# Recognition of a charged surface on an OB domain

An exposed tryptophan among arginines, a lysine and scattered carboxylates poses a mixed chemical problem: a partner must cover nonpolar surface while compensating the polar groups it removes from water. Here the site belonged to an OB domain-containing protein from Actinomyces, and the partner was a helical minibinder of 65 residues. All structures and effects described are model predictions, untested by experiment.

Target sequence: MPVLSVRLKRLVQSLRTSREHLEAEDEERSASRRGTDPIGALASRQRARVSGVLQAVTYRSSQDKPILVGQLYDGTGSIDLVWWGRRRIAGIKPGIHLLAEGRVADGTHRLQIHNPAYQLLGPGQ

Starting binder sequence: HPLDFAERVYDVAYVYSERLSSRAVLEEGLAELRRMGEAEGDDKAYLDAADFLQDAYAEWERRQQ

Predicted structure:
């Protein structure tokens, strides 16, 4: 039944391709609903609304003030979220999704948002 | 431990942001950040810290409603 085998392979490939398109469209619609800006298009001294995945969280102190830094990645670039006065924030850890808003500043390695407003997101938000 | 200028100005802006109670407190903080920037040769970092403090004031003012 070689004709059926070829048709089945084409159907499976078509379904996989359709799934990939639907997943990309779903992510784009989710970003649209959140009204977020691509990190790769940001500049300093603008207000921004960003979302993505925290890839790293580091803690340091400056003159006895705790500073928590989260590196947020959205597929277009990375930005540092810098929280002053907090050693730890509930739910802020590598691998989580969050939405953040604030004014963009220059940093040594990448752009930063200091003391952003933020919201923890569930998967697919 | 010595700190770079950017860290110093954000430290000052953070302290003022915690003590916001009026526009006068904002203006005092902005004046201090300006003095620090002038002493350091107009490093852009004080402008970023000033923007941070102004945003904190706008949020504080909104919450007074």
């Amino acid at each position: 039944m070689p004709v059926l085998s070829v048709r089945l392979k084409r159907l499976v490939q078509s379904l996989r391709t359709s799934r990939e398109h639907l997943e990309a469209e779903d992510e784009e619609r989710s970003a649209s609903r959140r009204g977020t800006d691509p990190i790769g298009a940001l500049a300093s001294r603008q207000r921004a609304r960003v979302s993505g995945v925290l890839q790293a969280v580091t803690y340091r102190s400056s003159q006895d003030k705790p500073i928590l830094v989260g590196q947020l990645y959205d597929g277009t670039g990375s930005i540092d979220l810098v929280w002053w006065g907090r050693r730890r924030i509930a739910g802020i850890k590598p691998g989580i999704h969050l939405l953040a808003e604030g004014r963009v500043a220059d940093g040594t390695h990448r752009l930063q948002i200091h003391n952003p407003a933020y919201q923890l997101l569930g998967p697919g938000q | 431990h010595p700190l770079d200028f950017a860290e110093r100005v954000y430290d000052v802006a953070y302290v003022y942001s915690e003590r916001l109670s009026s526009r006068a407190v904002l203006e005092e903080g902005l004046a201090e950040l300006r003095r620090m920037g002038e002493a350091e040769g107009d490093d852009k970092a004080y402008l970023d810290a000033a923007d941070f403090l102004q945003d904190a004031y706008a949020e504080w003012e909104r919450r007074q409603q």

Every substitution was made in the binder, and each variant was built on and compared with the running best, initially the starting design.

## The aromatic face of helix 1 and its flanks

For Tyr14→Asp, in helix 1, the computed verdict was destabilizing for binding. The tyrosine had rested against target Lys65, Trp84 and Gly85, and the variant could not be placed reliably. A short carboxylate was probably a poor replacement for that broad ring.

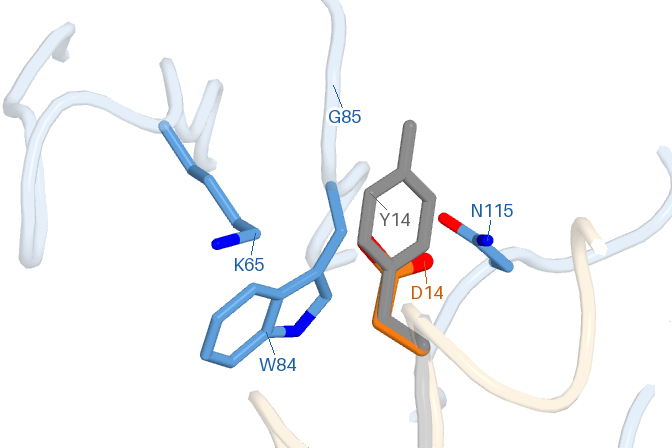
Tyr14→Asp near target Lys65, Trp84 and Gly85, with the old side chain gray, the new one orange and target residues blue. Dashes in these pictures mark polar contacts in a single prediction; the description keeps to bonds found in a majority of the models.

Tyr10→Arg and Tyr14→Arg in helix 1, with Leu47→Tyr and Asp51→Ala in helix 3, were classed as affinity-reducing in the prediction. Binder Tyr10 had covered target Trp84 and His114, while Asp51 had paired with target Arg45. No dependable arrangement emerged, plausibly because two rings and a salt bridge were surrendered while positive charge was added opposite a basic surface.

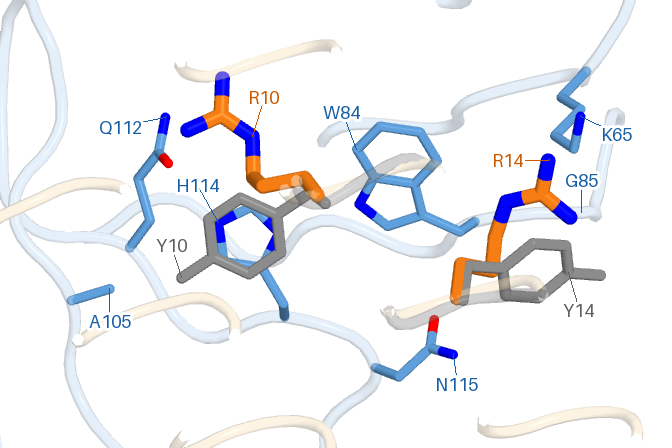
Tyr10→Arg and Tyr14→Arg near target Lys65, Trp84 and His114.

Under Leu3→Phe in the N-terminal loop and Lys44→Asn in helix 3, predicted binding was essentially unaffected. Phenylalanine only grazed target Gln63, where leucine had packed, and asparagine brushed target Asp106, where lysine had lacked a steady partner. Neither was retained.

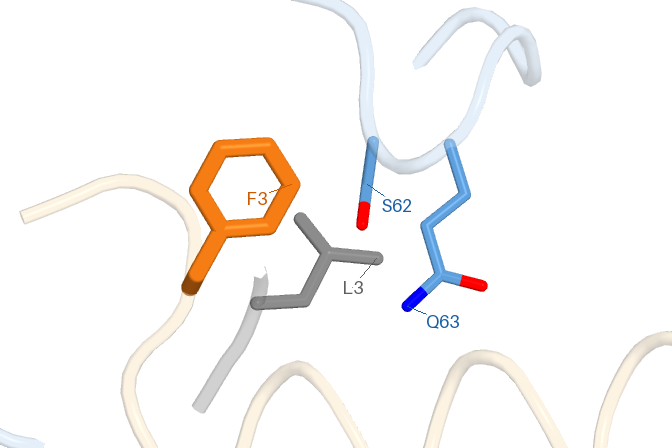
Leu3→Phe beside target Ser62 and Gln63.

The variant combining Tyr14→Ala with Leu47→Val, Asp48→Tyr and Phe52→His in helix 3 was predicted to be affinity-lowering. Binder Asp48 had hydrogen-bonded to the backbone of target Asp106, and Phe52 had lain against target His114 and Asn115. The new geometry was uncertain, and no single substitution could be blamed.

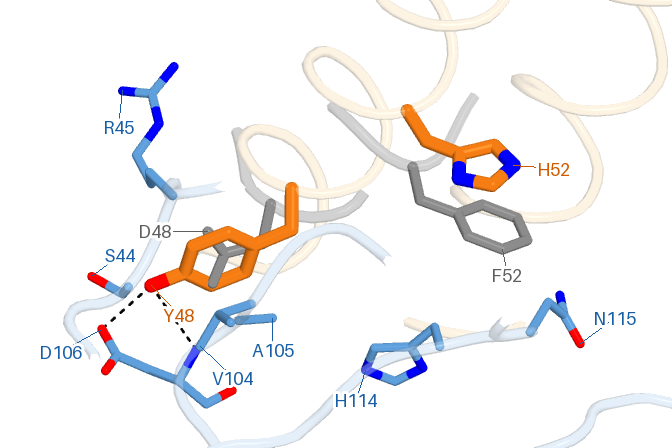
Asp48→Tyr and Phe52→His near target Ala105, Asp106, His114 and Asn115.

With Asp11→Tyr, in helix 1, the modelled hold on the target became far tighter, and this variant became the running best. Aspartate had touched target Trp84 and formed a salt bridge with target Lys65. Tyrosine packed against both, reached target Gln63 and hydrogen-bonded to target Asp64, while binder Glu18 took over the salt bridge. The ring apparently extended the interface without leaving the lysine unpaired.

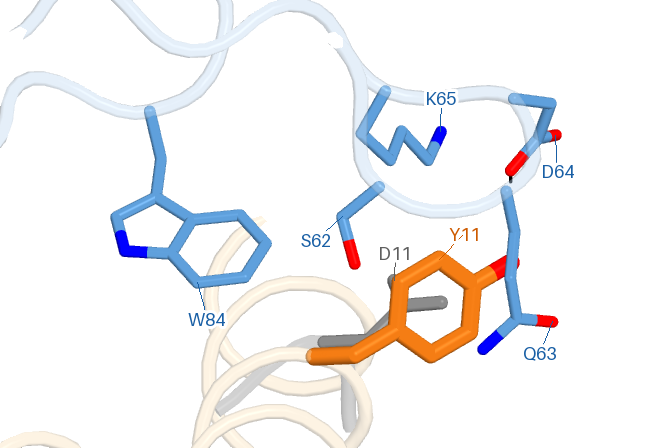
Asp11→Tyr among target Gln63, Asp64, Lys65 and Trp84.

## Helices 1 and 3 across the target's strands

For Leu3→His, Leu47→Tyr, Asp48→Lys and Asp51→Arg together, the predicted verdict was strongly destabilizing for binding. In the running best, both aspartates paired with target Arg45, and Leu47 packed against it. Reversing both charges probably created repulsion, although no trustworthy structure was available to show it.

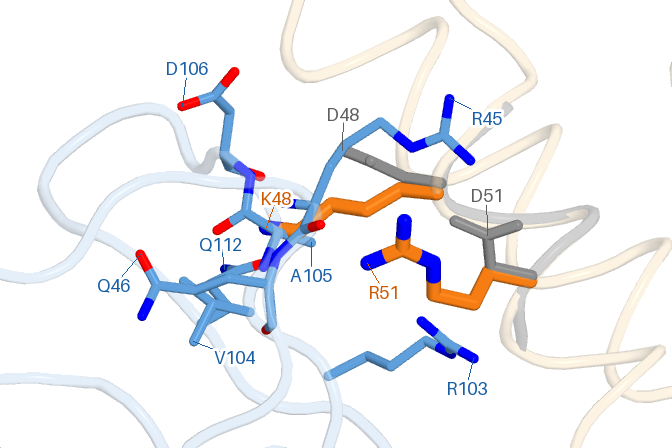
Asp48→Lys and Asp51→Arg near target Arg45, Arg103 and Asp106.

Tyr14→Asp, Ala24→Glu, Lys44→Ala and Phe52→Tyr were computed to be strongly affinity-reducing. Binder Asp14 gained a salt bridge to target Lys65, and both it and Tyr52 hydrogen-bonded to target Asn115; position 24, in helix 2, made no lasting contact. However, the binder shifted, losing the bond from Tyr11 to target Asp64 as well as the bridge from Lys44 to target Asp106. The new polar contacts evidently did not repay the losses.

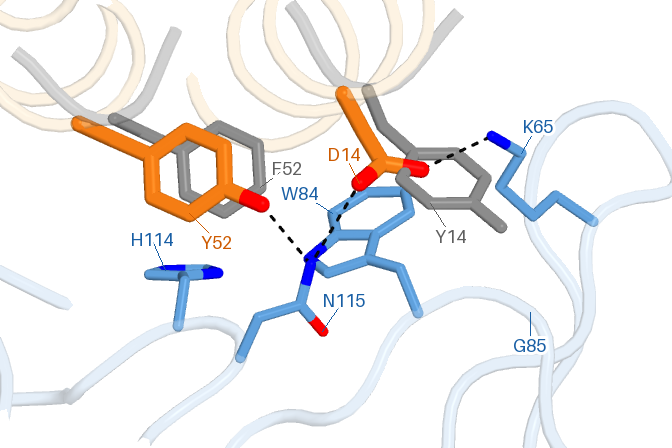
Tyr14→Asp and Phe52→Tyr near target Lys65, Trp84, His114 and Asn115.

Under Tyr11→Leu, interaction with the target was predicted to be disfavoured. Leucine still met target Gln63, Lys65 and Trp84 but offered no hydrogen bond to Asp64. This suggested that tyrosine's hydroxyl, perhaps with its flat ring, supplied more than nonpolar bulk could.

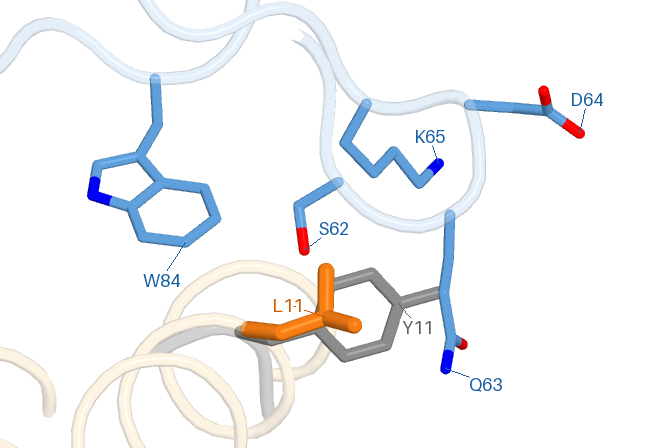
Tyr11→Leu among target Gln63, Asp64, Lys65 and Trp84.

Leu3→Phe alone was modelled as affinity-preserving and was not kept. The side chain exchanged target Thr108 for Gln63, while binder Lys44 lost its salt bridge to target Asp106, apparently at little net cost.

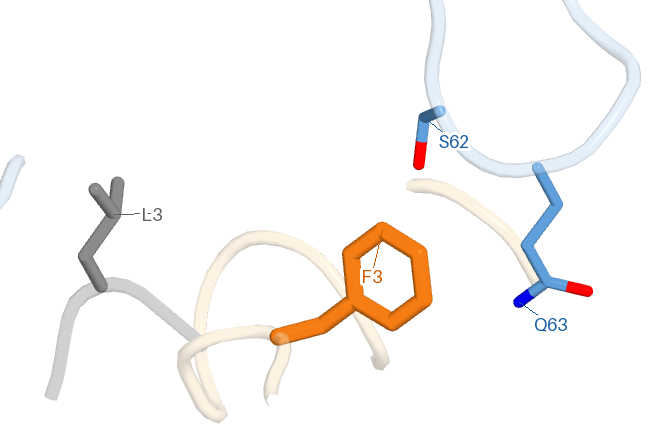
Leu3→Phe near target Ser62 and Gln63.

With Tyr10→Met and Asp51→Asn, the predicted hold grew far tighter, and both entered the running best. Methionine kept contact with target Trp84 and His114 but not Ala105; asparagine stayed against target Arg103 but gave up the bridge to Arg45. Flexible methionine may have fitted the rings better, but the contacts did not explain the gain, and neither substitution was tested alone.

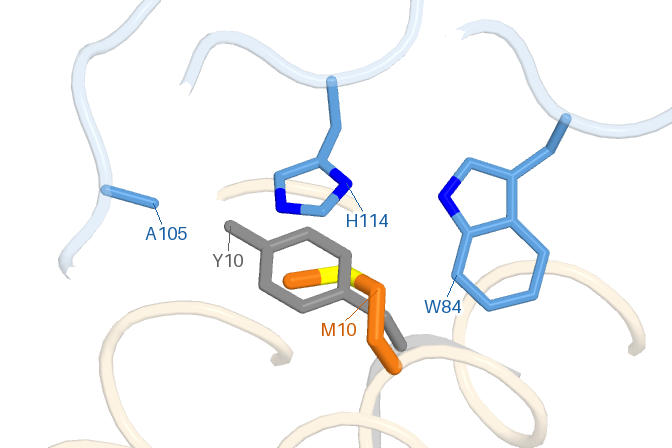
Tyr10→Met beside target Trp84, Ala105 and His114.

## Helix 3 between target Arg45 and Asp106

For Tyr14→Ser, Asp48→His, Asn51→Asp and Gln54→Ala, the computed verdict was severely destabilizing for binding. Binder Gln54 had lacked a steady partner, whereas Tyr14 had covered target Lys65 and Trp84, and Asp48 had bridged to target Arg45. Loss of the ring was a plausible cause, consistent with earlier variants, but the complex could not be modelled with confidence.

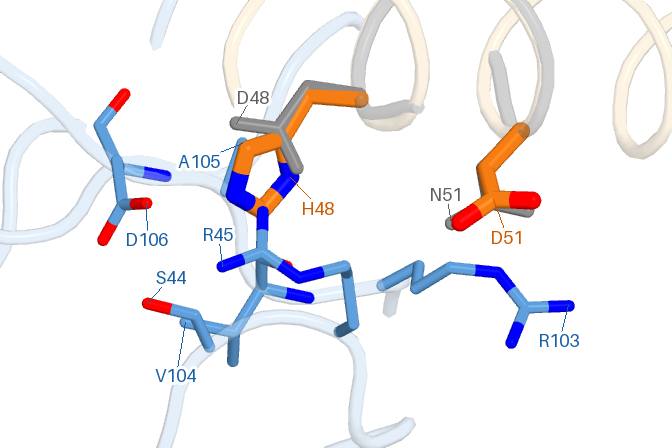
Asp48→His and Asn51→Asp near target Arg45, Arg103 and Asp106.

The prediction classed Lys44→Tyr with Asp48→Met as strongly affinity-reducing. Tyrosine settled against target Arg45 and Arg103, and methionine against target Ala105 and His114, but the aspartate's links to target Arg45 and the Asp106 backbone disappeared. The binder moved, and Tyr11 lost its bond to target Asp64. New contacts, including a bridge from binder Asp42 to target Arg45, seemed insufficient compensation.

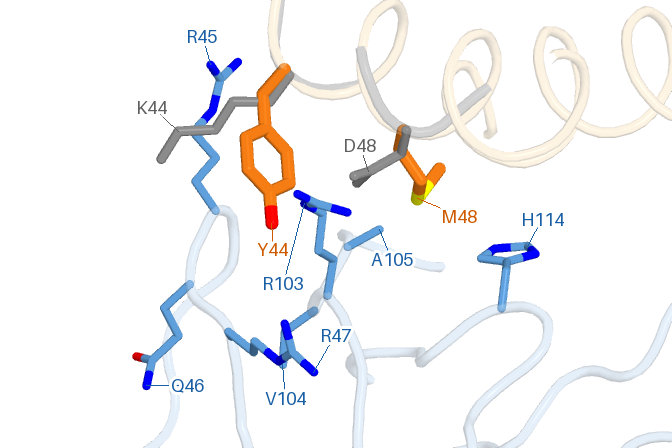
Asp48→Met and Lys44→Tyr near target Arg45, Arg103, Ala105 and His114.

Under Leu3→Phe, Asp43→Leu, Asp48→His and Asn51→Asp, interaction was predicted to be favoured, and all four were carried forward. Histidine kept the backbone hydrogen bond to target Asp106 and made a further bond to that residue, removing a close approach of like charges. Binder Asp51 regained target Arg45 and formed a backbone hydrogen bond with target Arg19, which binder Gln54 and Asp55 also engaged. Phenylalanine lay against target Ser62 and Gln63, while Leu43, in helix 3, had no steady partner. Better charge matching may have helped, though the credit belonged to the set.

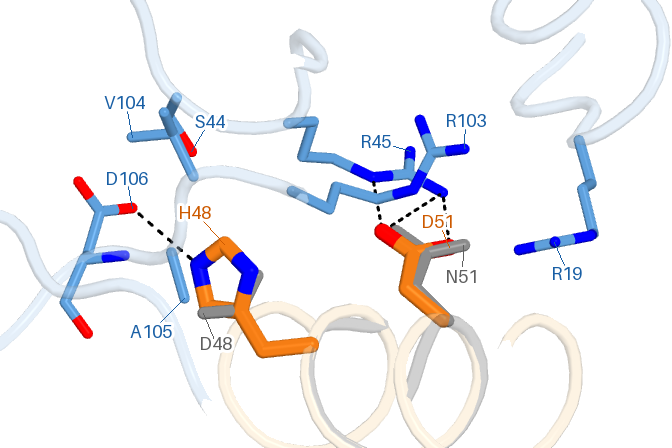
Asp48→His and Asn51→Asp among target Arg19, Arg45, Arg103 and Asp106.

## The tryptophan patch and the arginine rim

The variant Tyr11→Phe, Tyr14→Asn, His48→Gln and Gln54→Glu was predicted to be sharply affinity-lowering. Binder positions 11, 14 and 48 kept their packing partners, but phenylalanine could not bond to target Asp64, and glutamine retained only the backbone bond to target Asp106. Position 54 left target Arg19, and the binder shifted. Keeping the same neighbours was apparently not enough.

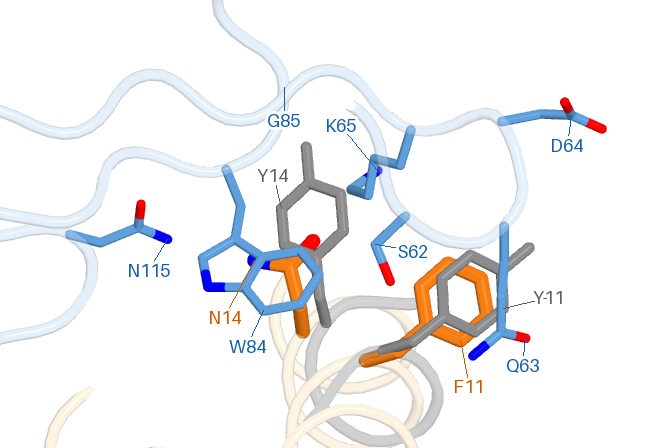
Tyr11→Phe and Tyr14→Asn near target Asp64, Lys65 and Trp84.

With Leu47→Glu and Asp55→Trp, both in helix 3, the expected hold became far looser. Leucine had packed against target Arg45, and aspartate had paired with target Arg19 and Arg103. No reliable placement was found; a bulky neutral ring probably suited those arginines poorly.

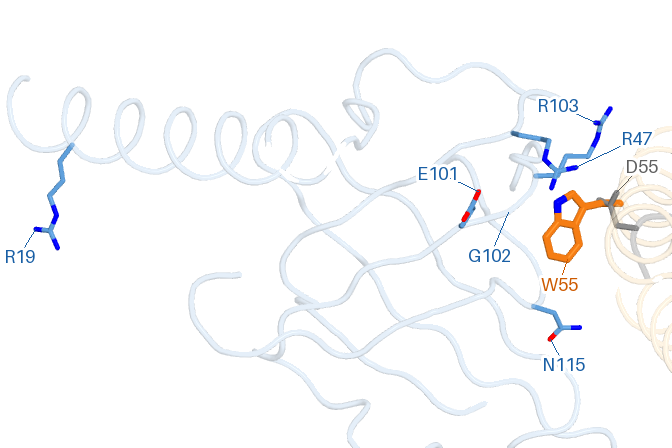
Asp55→Trp near target Arg19, Arg47 and Arg103.

For Phe3→Lys with Asp55→Asn, the modelled verdict was strongly destabilizing for binding, and the geometry was unresolved. Asparagine preserved aspartate's size but not the charge behind its salt bridges. Removing the ring from target Ser62 and Gln63 could also have contributed.

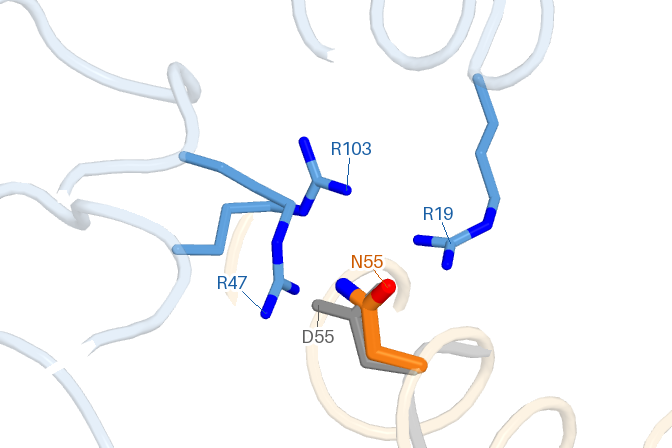
Asp55→Asn near target Arg19, Arg47 and Arg103.

Asp4→His, in the N-terminal loop, with Met10→Ile was computed to be strongly affinity-reducing. Aspartate had merely skimmed target Thr108, whereas methionine had rested on target Trp84 and His114. Isoleucine, branched close to the backbone, may have fitted less well, but without a credible structure or separate variants this remained conjecture.

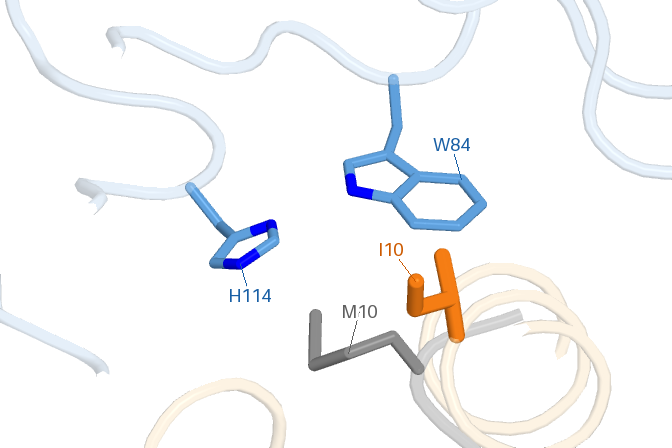
Met10→Ile beside target Trp84 and His114.

Under Tyr11→Thr, Leu47→Asp, His48→Arg and Gln54→Ile, interaction was predicted to be heavily disfavoured. Threonine bonded to target Ser62 but no longer reached Asp64 or Lys65. Aspartate scarcely met target Arg45, arginine kept only the backbone bond at target Asp106, and binder positions 54 and 55 lost their links to target Arg19. Both helices thus appeared less well anchored.

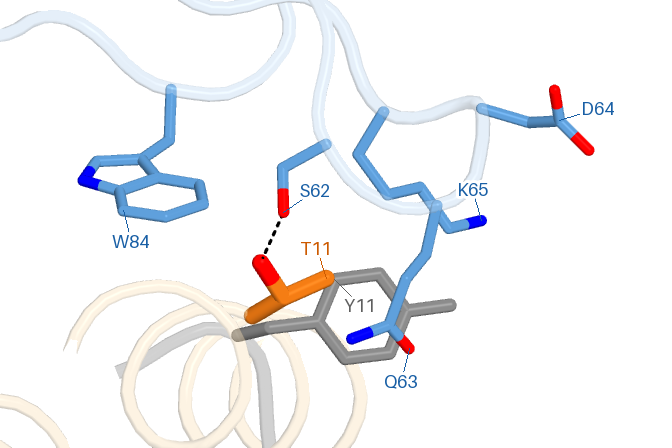
Tyr11→Thr near target Ser62, Gln63, Asp64, Lys65 and Trp84.

## The interface as a whole

The best design overall carried Leu3→Phe, Tyr10→Met, Asp11→Tyr, Asp43→Leu and Asp48→His. Its interface was modelled with confidence, and its predicted binding far surpassed that of the start.

Final binder sequence: HPFDFAERVMYVAYVYSERLSSRAVLEEGLAELRRMGEAEGDLKAYLHAADFLQDAYAEWERRQQ

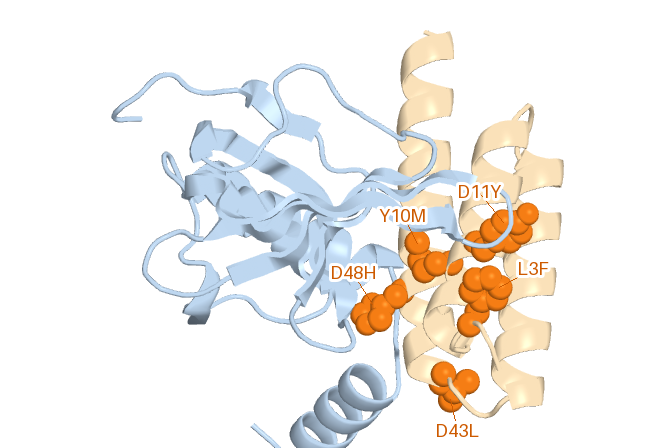
The final complex, with the target pale blue, the binder pale orange and side chains that differ from the start as orange spheres.

On helix 1, the predictions favoured covering target Trp84 with binder Met10, Tyr11 and Tyr14. Single substitutions supported both tyrosines, with Tyr11 also bonding to target Asp64; the case for methionine rested on paired changes. Binder Glu7 and Glu18, never varied, met target Arg60 and Lys65.

On helix 3, the favoured arrangement placed Leu47 against target Arg45, a hydrogen-bonding histidine at 48 against target Asp106, and Phe52 against target His114 and Asn115. Carboxylates at 51 and 55 faced the target's arginines, although 51 also accommodated asparagine. Loop position 3 accepted leucine or phenylalanine. With the caution that most substitutions came in groups, the predictions argued against small side chains at 11 or 14, isoleucine at 10, lysine or arginine at 48 and 51, and loss of the charge at 55.